Q: What surface of the target, a DUF3828 domain-containing protein from Siccibacter, does this 63-residue minibinder cover?

Target: MIRISYLLLLLPTSVMATSGNKEPQQTAVEFNHWYLSQVELNIEPNYTSREMKKYVTTATREKLQRITDQEQQSGDALYDADYFIKSQYVDDDWSEKVTVLSADRDPVCLTVKIAFGAKQAHVVADCMVFENGLWKIESVTNIK

Starting binder: RDVDRVVVVPLDDRDRDRDRDRDRGRARVYGFDENGRLLGSQDVEIPKSGRLNLMFFRRLFRQ

A: A largely acidic patch, mostly loops, around the target's V39 to E44, E71, Q72 and D80 to D92. All structures and binding outcomes here are predicted rather than measured. Each variant is compared with the parent sequence, the best design so far.

Q: What does R51→L do in the binder?

A: R51, in a loop, shares a backbone hydrogen bond with target V90. Predicted binding is greatly reduced, and no reliable pose emerges. Leucine could make the same bond, so that contact doesn't explain the loss.

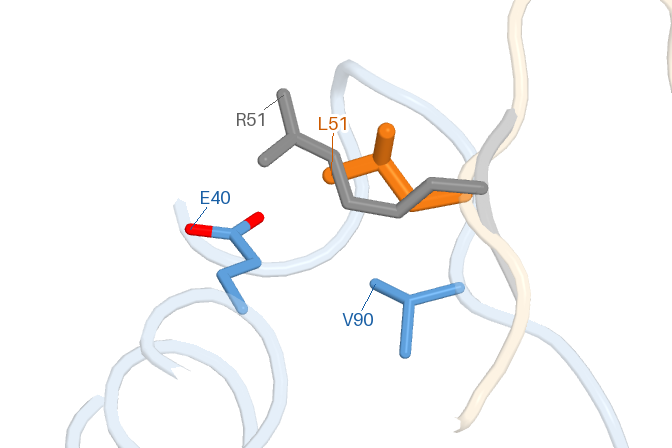
R51→L near target E40 and V90, with the old side chain gray, the new one orange and target residues blue. These views use one predicted model apiece and draw its polar contacts as dashes; the text counts only contacts that most of the models share.

Q: And N53→S?

A: Loop residue N53 touches target V39, Q88 and Y89, hydrogen-bonds to D82 and pairs backbones with Q88. The edit is expected to hurt badly, leaving the pose uncertain. Serine may be too small to fill this spot.

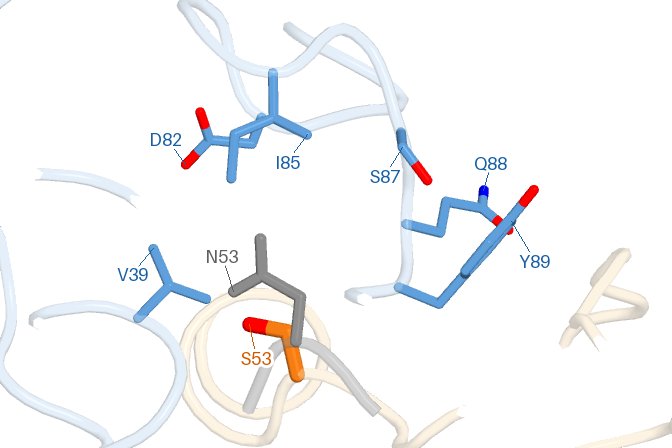
N53→S among target V39, D82, Q88 and Y89.

Q: What about R51→M + F56→Y?

A: R51 bonds to target V90, while F56, in the binder's helix, rests against target D80, A81 and Q88. Predicted binding is reduced. Those contacts survive, M51 reaches target E40, and Y56 hydrogen-bonds to the backbone of target D80. The contacts don't explain the decline, and neither edit can be singled out.

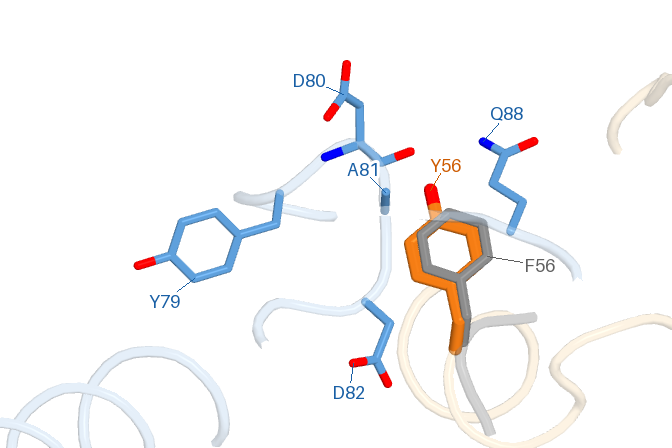
F56→Y beside target D80, A81 and Q88.

Q: How does M55→E fare?

A: M55, in the helix, lies against target N42, I43 and E44. Predicted binding is sharply reduced, with no dependable pose. The new negative charge probably repels target E44.

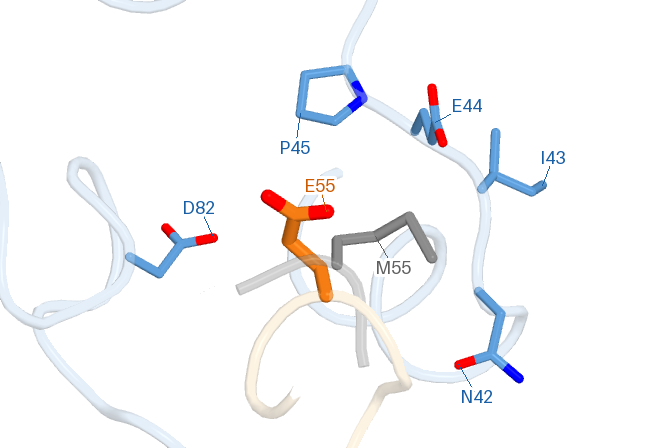
M55→E, overlaid on the parent sequence's pose, near target N42, I43 and E44.

Q: What happens with R62→K?

A: R62, in the loop after the helix, forms a salt bridge with target E44 and touches Q72. Lysine is expected to hurt, and its contacts are uncertain. Since the charge is kept, arginine's reach or broader hydrogen-bonding group may matter.

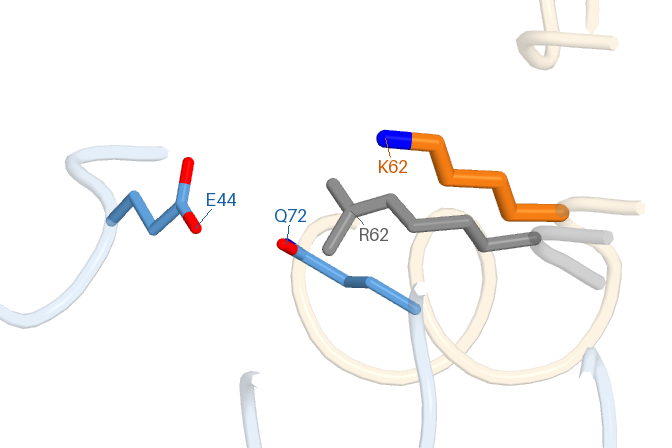
R62→K with target E44 and Q72.

Q: And R51→A + R62→E?

A: These arginines hold the backbone bond to target V90 and the bridge to target E44. Predicted binding is greatly reduced, and the binder cannot be placed reliably. E62 may repel target E44, though losing R51 could also contribute.

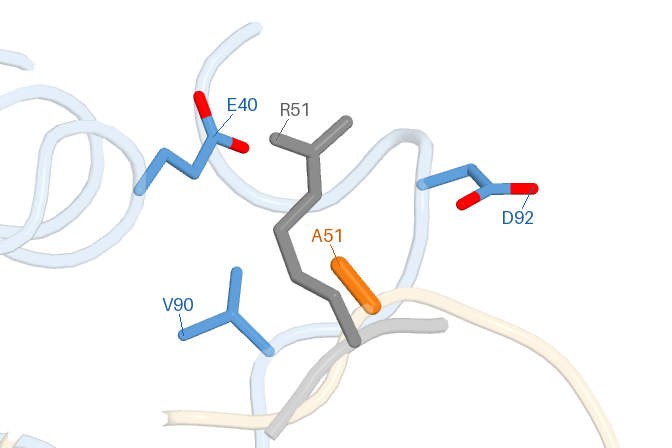
R51→A near target E40, V90 and D92.

Q: What does N53→D + R59→F do?

A: N53 bonds to target D82 and Q88. R59, in the helix, forms a salt bridge with target E71 and bonds to A81's backbone. The pair is expected to hurt severely, and the pose is unclear. An acid beside target D82 and the loss of the bridge are both plausible causes.

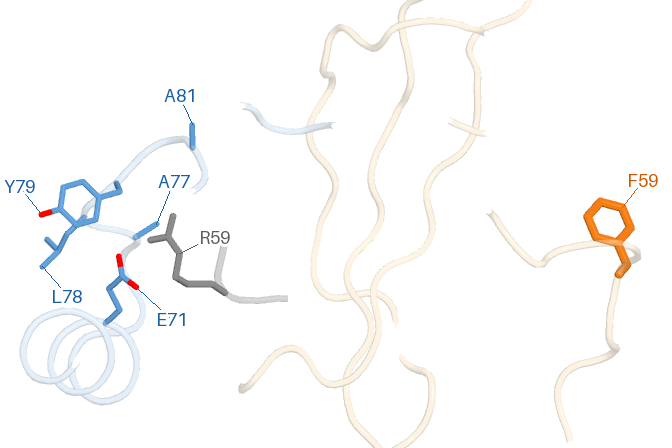
R59→F, overlaid on the parent sequence's pose, near target E71 and A81.

Q: What about L52→P?

A: Loop residue L52 only grazes target Q88 and Y89. Predicted binding is improved, and this becomes the parent sequence. Proline makes equally little contact, but its neighbours adjust: G50's backbone bonds to target D91 and R51 settles against target V90, while N53 loses target V39 and D82. Proline may stiffen the loop in a useful shape.

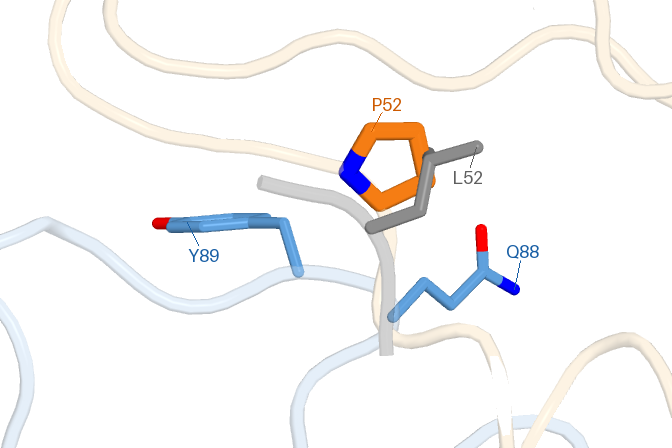
L52→P beside target Q88 and Y89.

Q: How does P47→I + R51→L compare?

A: P47, on the third strand, sits against target Y89 and D91. R51 now touches target E40 and V90 and bonds to both backbones. Predicted binding is heavily reduced, with no trustworthy pose. R51→L was damaging alone, so it may account for this without P47→I.

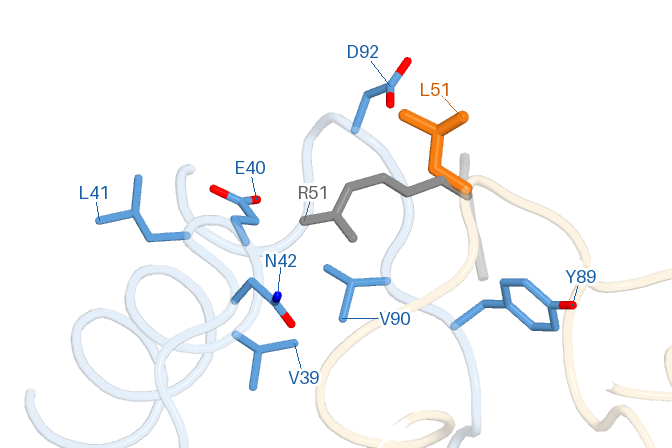
R51→L among target E40, Y89 and V90.

Q: And I46→W + R59→S?

A: Strand residue I46 leans on target Y89, and R59 bridges to target E71. This variant is expected to hurt greatly. W46 touches target Q88 and Y89, S59 makes only a hydrogen bond to target E71, and binder D23 loses its salt bridge to target K119. Weaker charge pairing is a likely cause, though tryptophan's bulk may contribute.

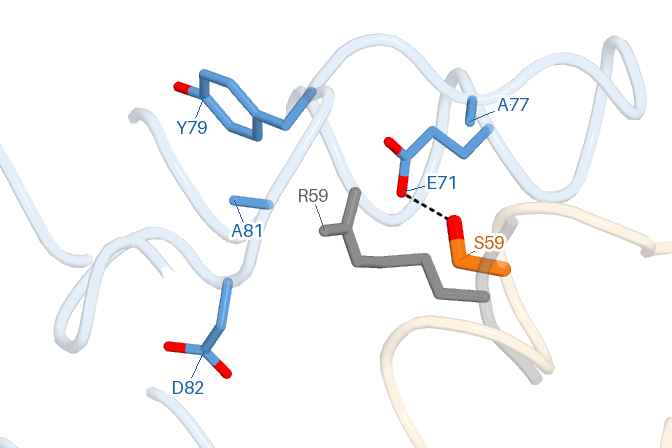
R59→S near target E71, Y79 and A81.

Q: What comes of N53→V + L54→F?

A: N53 lies against target Q88 and Y89, and helix residue L54 against target N42. Predicted binding is improved, so both edits join P52 in the parent sequence. V53 keeps those contacts and the backbone bond while adding target V39, and F54 stays on target N42. G50's bond and R51's packing against target V90 are lost. Valine may fill this spot better, but the edits' contributions can't be separated.

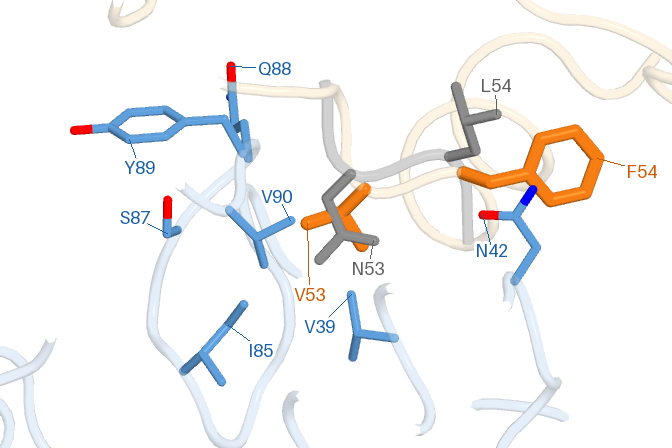
N53→V + L54→F with target V39, N42, Q88 and Y89.

Q: What does R59→F do alone?

A: R59 still pairs with target E71. Predicted binding is greatly reduced, without a settled pose. Phenylalanine cannot form a salt bridge, which suggests this charge pair matters.

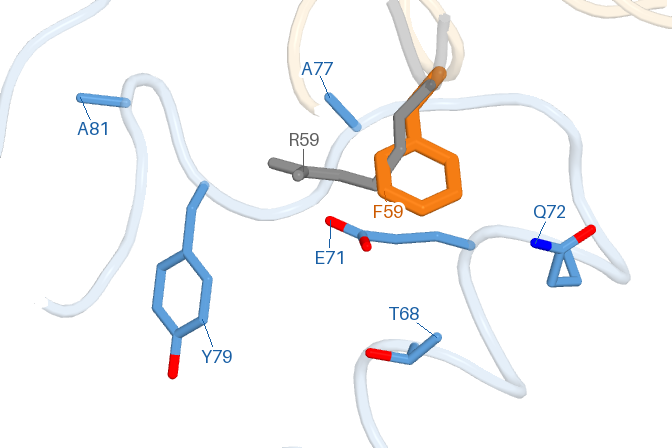
R59→F near target E71, Q72 and Y79.

Q: And V53→E + R59→A?

A: V53 nestles against target V39, Q88 and Y89, while R59 holds target E71. Together the edits are expected to hurt badly, and the new contacts are uncertain. Both make the binder more negative against an acidic surface, so either could be responsible.

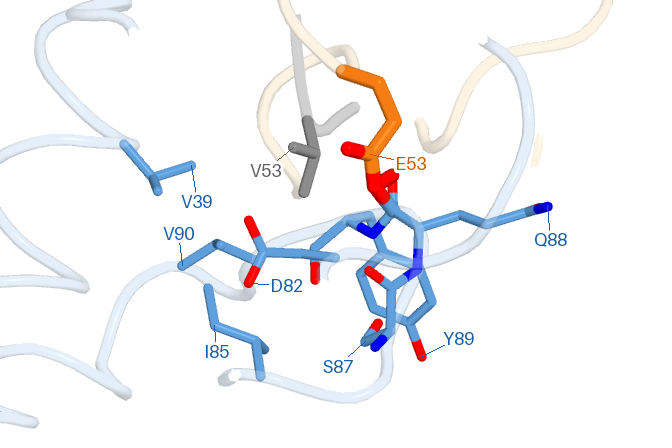
V53→E among target V39, D82, Q88 and Y89.

Q: How about P52→I + V53→Y?

A: P52 skims target Q88 and Y89, while V53 sits against both and target V39. Predicted binding is sharply reduced, with no reliable placement. The loop may lose its stiffness, or tyrosine may be too large.

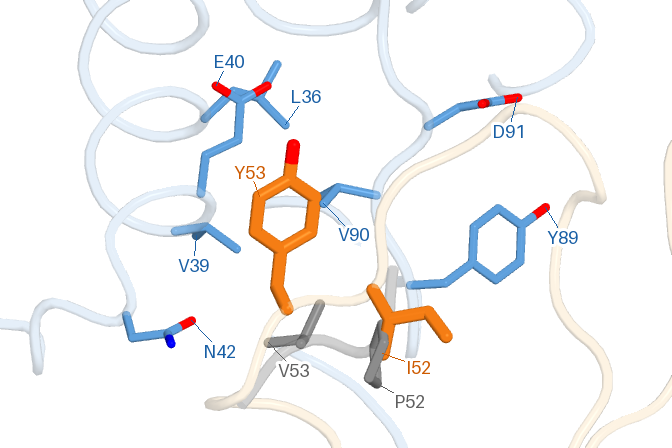
P52→I + V53→Y, overlaid on the parent sequence's pose, near target V39, Y89 and V90.

Q: What happens with S49→T + M55→N?

A: Loop residue S49 hydrogen-bonds to target D91 and touches D92, and M55 now rests on target E44. Predicted binding is essentially unchanged, so the parent sequence stays. T49 keeps serine's contacts, and N55 touches target E44 while bonding to the backbones of N42 and I43. A neutral polar side chain seems tolerated where glutamate was not.

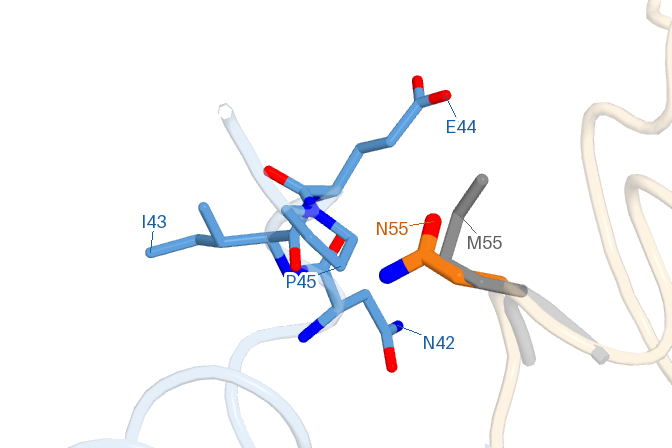
M55→N beside target N42, I43 and E44.

Q: And V44→I + I46→M?

A: On the third strand, V44 just brushes target Q88, and I46 lies on target Y89. The pair is expected to help and is carried forward. I44 lightly meets target Q88 and Y89, and M46 stays on Y89. The fit around that ring may be snugger, but the contacts hardly change and don't reveal which edit matters.

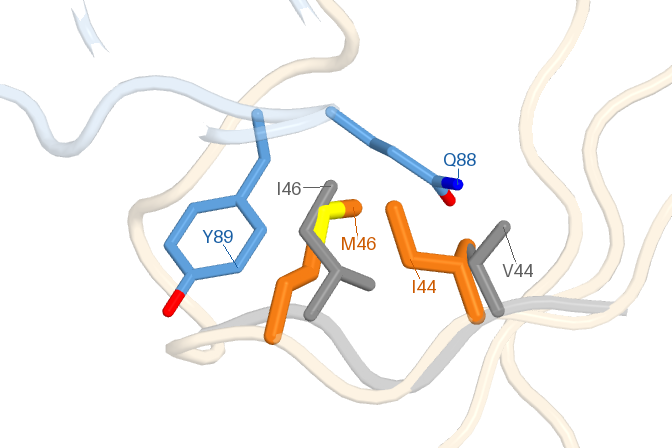
V44→I + I46→M with target Q88 and Y89.

Q: Which design is best overall?

A: The one carrying V44→I + I46→M + L52→P + N53→V + L54→F, whose predicted binding is greatly improved over the start, with a confidently modelled interface.

Final binder: RDVDRVVVVPLDDRDRDRDRDRDRGRARVYGFDENGRLLGSQDIEMPKSGRPVFMFFRRLFRQ

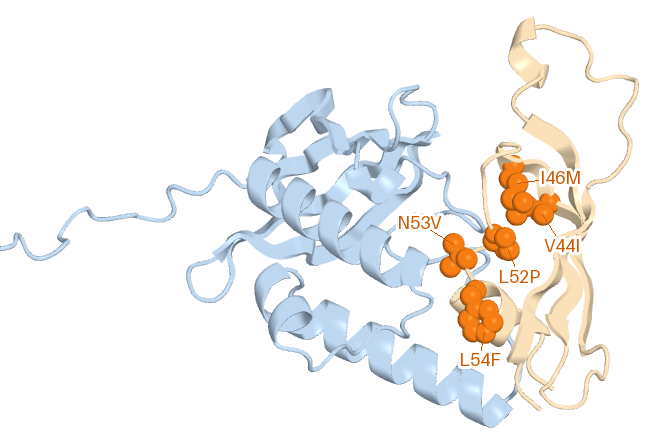
The final complex, with the target pale blue, the binder pale orange and side chains that differ from the start as orange spheres.

Q: What does this target want from a binder?

A: The predictions favor a loop whose positions 51 and 53 pair backbones with target V90 and Q88. That loop does best with arginine at 51, proline at 52 and a compact side chain such as valine at 53. Nonpolar binder residues surround it: M46 and P47 on target Y89, F54 on target N42, and F56 and F57 on target Q88. A small hydroxyl side chain at 49 suits target D91, and position 55 appears to accept neutral methionine or asparagine.

They also favor arginine at 59, facing target E71, and at 62, although the final R62 touches target Q72 without its earlier salt bridge. They disfavor removing these arginines, shrinking position 53 to serine, and placing an acid at 55. Acids at 53 or 62 and a bulky ring at 53 also look unfavorable, though that evidence comes only from combined edits.